How does a small protein grip a surface made largely of oily side chains and bare backbone? The site on this target, a DUF3846 domain-containing protein, spreads hydrophobic residues across strands and their neighbouring loops. A binder has to cover them without leaving polar groups buried and unpaired.

The target sequence: MKVLLIKPMEHPQVVDIEDSLDEFYRILECDCITAAYPWADRVALVTDDNGGFTEKSFSRYIPELEQPIKGNFFLCGLGEENFTELPENLIRKYTERFWGPEAFVSMFGQMSIIRMDDGTKPE

The starting minibinder, 77 residues long: MNVKQIVERLIEFFNEKAEVMKKILLKGEIEYERVKFYEQLIELAEMYGNKKLKKEIEALLKEAEKEFVKAVKEDNN

Co-folded model of the target and the binder:
Amino acid sequence: MKVLLIKPMEHPQVVDIEDSLDEFYRILECDCITAAYPWADRVALVTDDNGGFTEKSFSRYIPELEQPIKGNFFLCGLGEENFTELPENLIRKYTERFWGPEAFVSMFGQMSIIRMDDGTKPE
Amino acid sequence: MNVKQIVERLIEFFNEKAEVMKKILLKGEIEYERVKFYEQLIELAEMYGNKKLKKEIEALLKEAEKEFVKAVKEDNN
């Protein structure tokens, strides 16, 4: 199943993964996952359930969740009772949305978030 | 913006914020924050694989550490 994988300091990547917990643990580098549903689109945001308690770098800030994601996350589609492949139109939409990696820096107890623009664009 | 441009902009933001914080914080507290800030920028340069930038920031960190020690001594006298 095709998903959109997003890592710290990297552009989004389309990857094909098995629909299994072991595969999710492998790609998310964790042993427990969680899902969020930040948007009206039928999309799950899947990430490390213990992300907030790790030394992982932040990948992206999610305004709809009012928090950043620590470490990798992937976007997949939603079926009736399962995760599905992310549809091509949503791959395009969220690749554009998350294209620029973000830098997260704390100064005087305040976090600053800067989106990188390296002049490249999605394929 | 590439990682070098981001670092340059973050340094500008830090210096602006540090100037405002002089009204509230001791010199040693400001220089402590500058040390912690440069340590984060070194990690950022390392994650991005920019060895030249990392070494430039390491030099800034060395100077900031000297200023921190000096400022703490002045605050205590």

Nothing here is measured in an experiment; all structures and binding outcomes are computational predictions.

The binder presents two helices. The first runs from target M116 and I114 to M107 and F108, while the second returns past target S106 and V105 toward M9. Each variant is compared with the parent sequence, meaning the best design so far.

Is the I6→V variant better, worse or the same for binding the target?

Result: Predicted to be better. In the binder's first helix, valine rests against target I114 and M116 just as isoleucine does. It keeps the branched, hydrophobic character with one carbon fewer, but the contacts do not explain the gain. V6 joins the parent sequence.

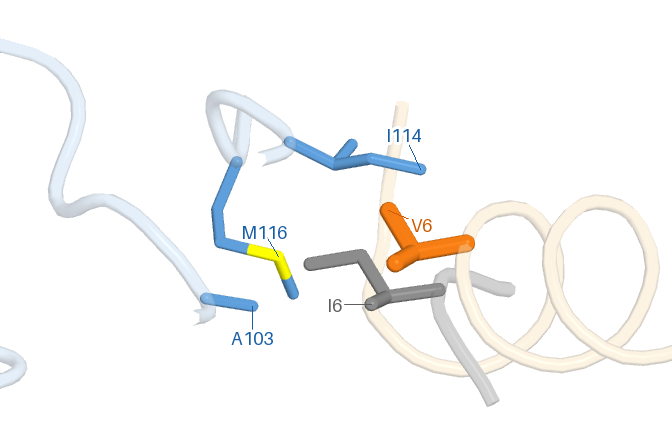
I6→V beside target A103, I114 and M116, with the old side chain gray, the new one orange and target residues blue. Each close-up shows one of several predicted models, with close polar atoms joined by dashes; a bond that most other predictions lack is treated as absent in the text.

Is N2→K/L10→G/Y48→N likely to make the binder stickier?

Result: No, it is predicted to be far less sticky. Binder L10, in the first helix, covers target V105 and I114, whereas glycine only grazes M107 and I114. In the second helix, N48 gives up the tyrosine's contacts with target M9 and M116, and K2 loses a faint loop contact with target M116 and D117. Glycine both removes a hydrophobic side chain and tends to loosen helices, making it a plausible culprit, though the changes are not separated.

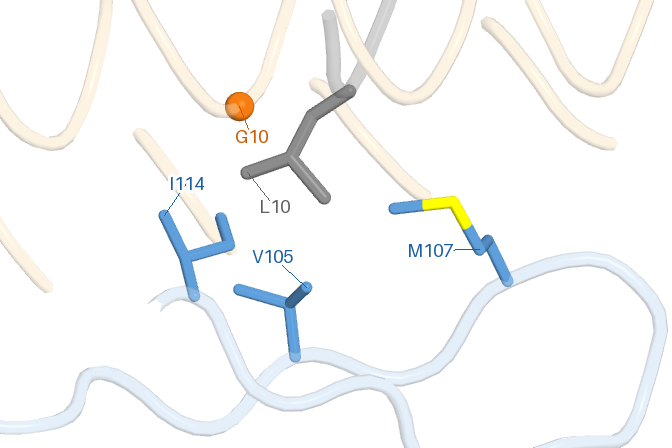
L10→G with target V105, M107 and I114.

Does F13→I/Q40→A/Y48→K damage binding?

Result: It doesn't; predicted binding is stable. On the first helix, I13 settles against target M107, which phenylalanine only brushes. On the second, A40 loses the glutamine's hydrogen bond to the target S106 backbone and most of its contact with V105. K48 still lies along target M9 and M116, while binder R9 gains target I114 and binder L44 gains target M9. Gains and losses may cancel, and the parent sequence stays.

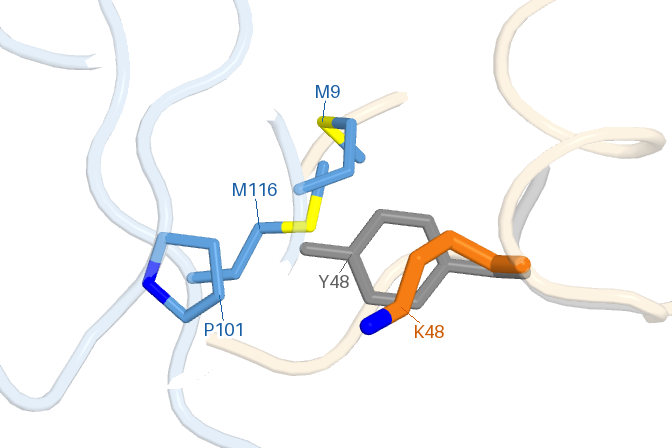
Y48→K with target M9, P101 and M116.

Would N2→D/F14→I/E33→A give a stronger or weaker binder?

Result: Far weaker in the prediction, which yields no reliable bound arrangement. In the parent sequence, F14 on the first helix covers target M107 and F108, and E33 on the second lies against F108 and hydrogen-bonds to its backbone. Binder N2 hardly reaches the target. Altering both helices around the F108 loop may release it, but no single change can be blamed.

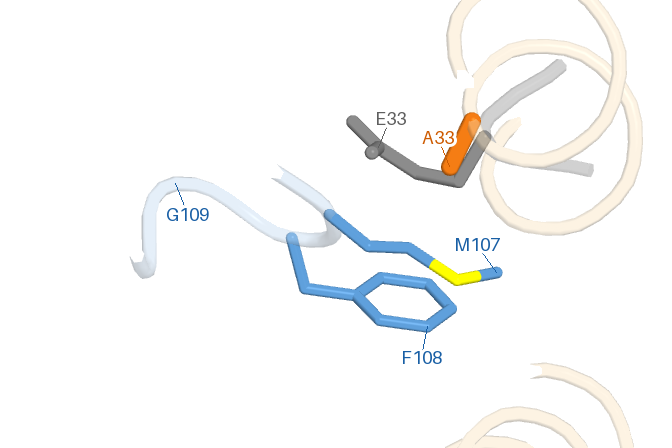
E33→A with target M107, F108 and G109.

What is the expected binding outcome of Q40→I?

Result: Greatly diminished binding is expected. Isoleucine keeps contact with target V105 but loses S106, including the backbone hydrogen bond, and a new contact between binder I30 and target F108 does not compensate. The earlier alanine variant also lacks that bond and holds level, albeit with other changes. Isoleucine's branched bulk may therefore be an additional problem beside this strand.

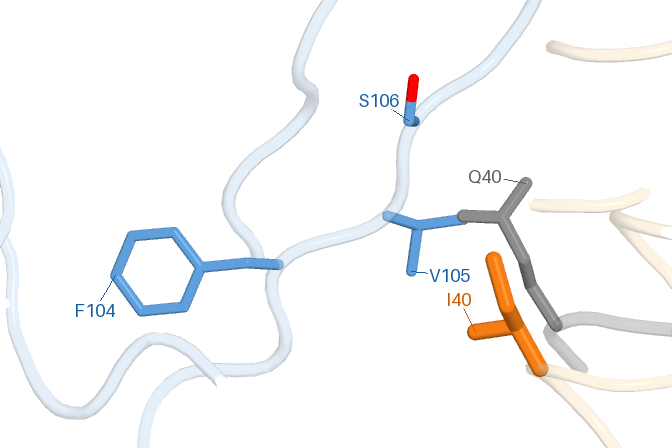
Q40→I with target F104, V105 and S106.

Does K17→A bind better, worse or the same as the parent sequence?

Result: About the same, as modelled. Lysine on the first helix touches target F108 and hydrogen-bonds to Q110. Alanine keeps only the F108 contact, while binder L44 picks up target M9. The hydrogen bond may be worth little because water can satisfy both partners. The parent sequence retains K17.

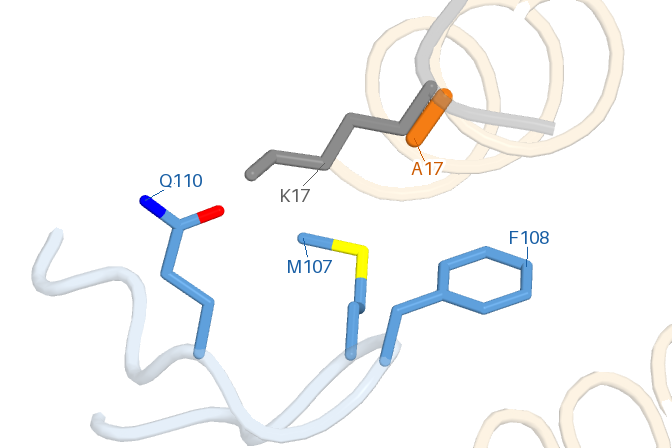
K17→A with target M107, F108 and Q110.

Should L44→M make the binder stickier toward the target?

Result: No, the prediction is less sticky. Leucine on the second helix sits against target A103, whereas methionine leaves it and only skims V105. Both are hydrophobic, so shape probably matters: a flexible, unbranched chain may fill this spot less well than a compact one.

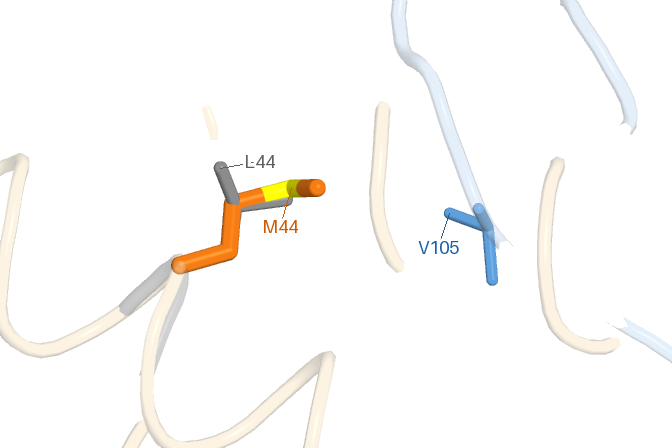
L44→M near target V105, with the old binder laid onto the new pose.

Does M21→H harm binding to the target?

Result: It doesn't; computed binding holds steady. Late in the first helix, methionine and histidine both lean on target F108. The more polar ring appears to be an adequate neighbour for that phenylalanine, but it brings no advantage and is not carried forward.

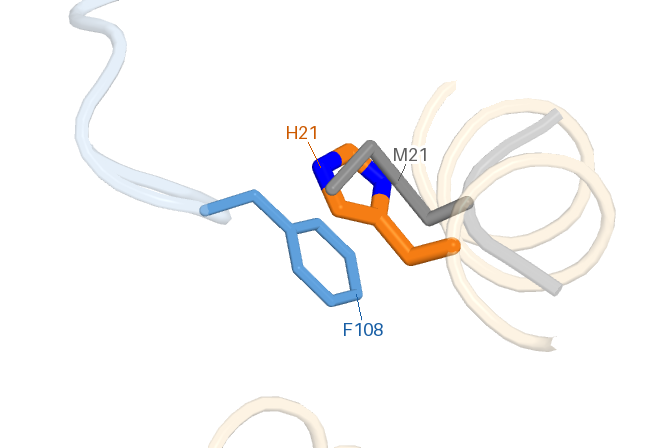
M21→H with target F108.

With F13→I alone, would you call the binder stronger or weaker?

Result: Neither; it is predicted to be comparable. Isoleucine again turns a glancing touch on target M107 into a fuller contact, which shows that closer packing need not bring a benefit. The parent sequence is unchanged.

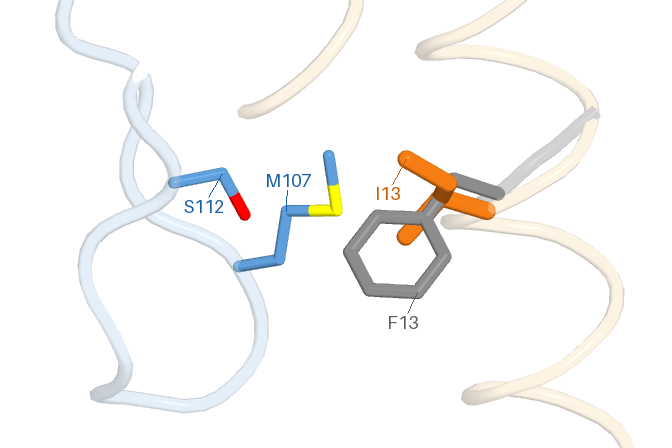
F13→I with target M107 and S112.

What should happen to binding with L10→F/Q40→W/L44→V?

Result: It is predicted to fall sharply, and the binder cannot be placed with confidence. The original residues meet the target's strands: L10 at V105 and I114, Q40 at V105 and S106, and L44 at A103. Tryptophan may be too bulky for the glutamine's place, or valine too short for the leucine's, but this combination cannot judge any change individually.

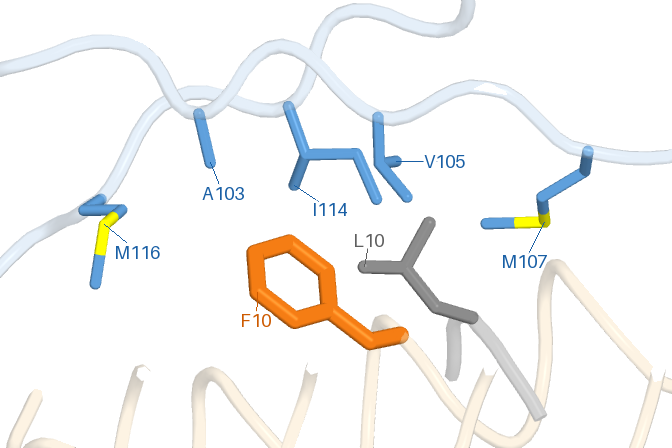
L10→F with target A103, V105, M107, I114 and M116.

Is L10→M/E33→D/Q40→K better, worse or the same for binding?

Result: Far worse, by prediction. M10 retains target V105 and I114, and D33 retains both the contact and the backbone hydrogen bond with target F108. K40, however, finds no lasting partner. Elsewhere, binder V6 loses target I114, while binder F13 and I30 gain target S112 and F108, respectively. Position 40 is the likeliest suspect, since a charge is costly to bury beside a hydrophobic strand, though the other changes may contribute.

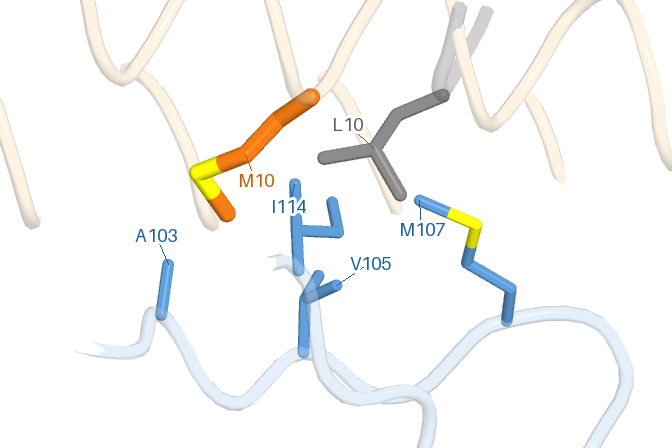
L10→M with target A103, V105, M107 and I114.

Is L10→F by itself likely to make the binder stickier?

Result: Yes, it is predicted to be stickier. The ring keeps leucine's partners, target V105 and I114, and extends to A103, M107 and S112. Binder R9 and F13 also come to rest on target I114. A broad, flat side chain seems well suited to spanning these neighbouring strands. The earlier loss with F10 thus probably reflects its companion changes or their combination with it. F10 joins V6 in the parent sequence.

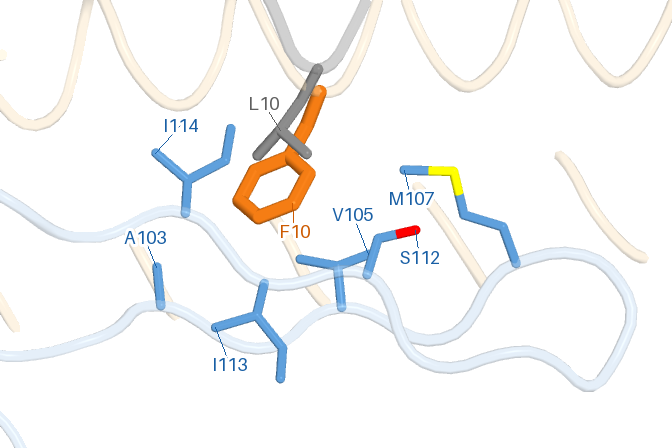
L10→F with target A103, V105, M107, S112, I113 and I114.

Does F13→I/L44→I/Y48→R damage binding?

Result: It doesn't; predicted binding improves. R48 preserves the tyrosine's contacts with target M9 and M116, adding a hydrogen bond to the M9 backbone and a salt bridge to D118. I44 shifts from target A103 to M9, and I13 keeps target M107 while releasing I114. Binder V3 and M47 gain target M116 and P8, respectively. Arginine's hydrocarbon stem and charged tip look suited to this mixed surface, but the credit belongs to the set. All three changes enter the parent sequence.

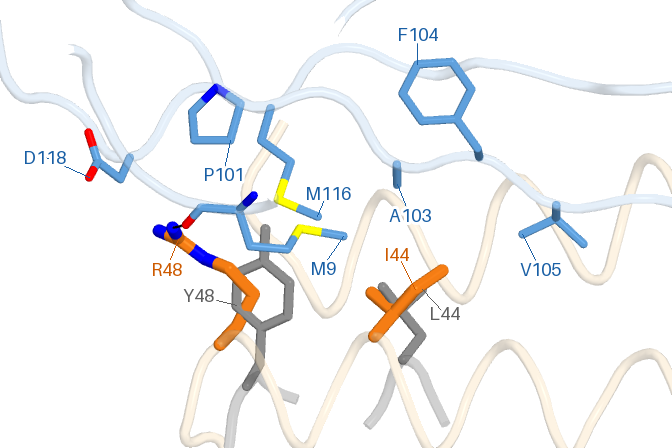
Y48→R and L44→I with target M9, P101, A103, F104, V105, M116 and D118.

Would F10→I leave a stronger or weaker binder?

Result: Weaker, as computed. Isoleucine still meets target V105, M107 and I114 but no longer reaches A103 or S112, and binder R9 slips off target I114. This supports the idea that position 10 benefits from breadth as well as hydrophobicity. F10 stays.

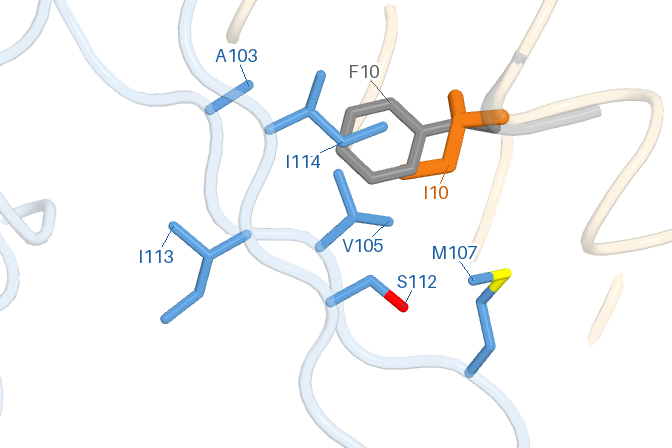
F10→I with target A103, V105, M107, S112, I113 and I114.

What binding outcome would you expect from R48→N?

Result: Predicted binding is essentially unchanged. The shorter asparagine loses the salt bridge to target D118 and the backbone hydrogen bond, and scarcely reaches M9 and M116. Binder V6 also loses target M116, and binder I44 loses target M9. The contacts do not explain this tolerance, which cautions against crediting arginine for the earlier gain. The parent sequence keeps R48.

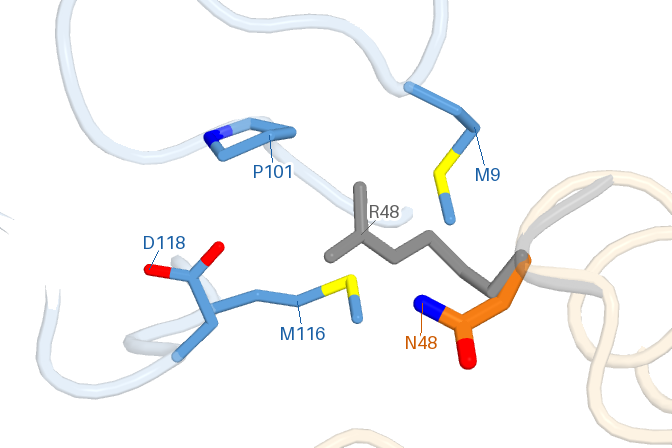
R48→N with target M9, P101, M116 and D118.

Is F37→I better, worse or the same as the parent sequence?

Result: About the same in predicted binding. Phenylalanine on the second helix touches target V105 and M107, while isoleucine keeps only V105. The loss may matter little because binder F10, I13 and F14 also cover target M107. The change is not adopted.

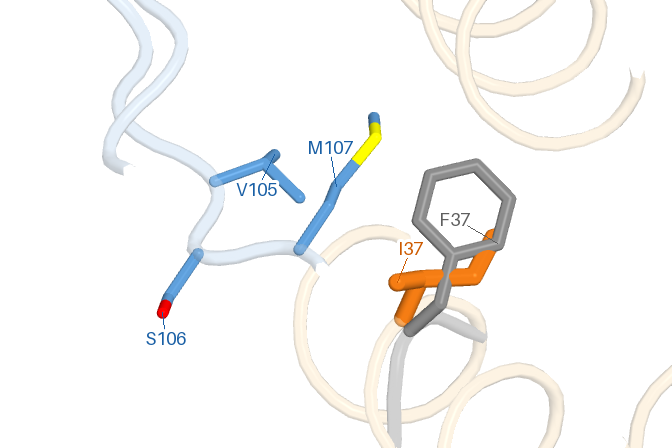
F37→I with target V105, S106 and M107.

The best design in the series carries I6→V/L10→F/F13→I/L44→I/Y48→R. It is predicted to bind far better than the start, with a confidently modelled interface.

Its sequence: MNVKQVVERFIEIFNEKAEVMKKILLKGEIEYERVKFYEQLIEIAEMRGNKKLKKEIEALLKEAEKEFVKAVKEDNN

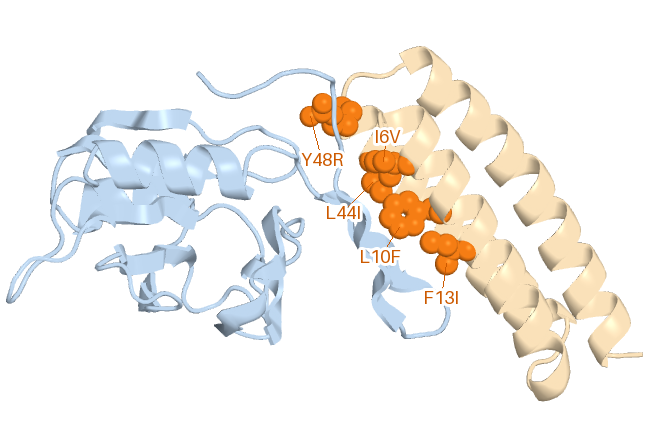
The whole final complex, with the target pale blue, the binder pale orange and side chains that differ from the start as orange spheres.

Against this target, the predictions favor a broad hydrophobic centre. Phenylalanine at binder position 10 spans target A103, V105, M107, S112 and I114, and outranks both leucine and isoleucine. Valine is preferred to isoleucine at position 6, beside target I114 and M116. Glutamine suits position 40, where it lies on target V105 and bonds to the S106 backbone, although alanine is tolerated in one combination. Position 44 appears to suit leucine or isoleucine. Binder F14 and E33 are worth keeping around the target F108 loop, though their separate contributions are unresolved.

The predictions leave more freedom at binder positions 13, 17, 21, 37 and 48, each of which accepts a single change with little effect, sometimes despite losing a hydrogen bond or salt bridge. They argue against isoleucine at 40 and methionine at 44 and, less certainly because other changes accompany them, against glycine at 10 and tryptophan or lysine at 40.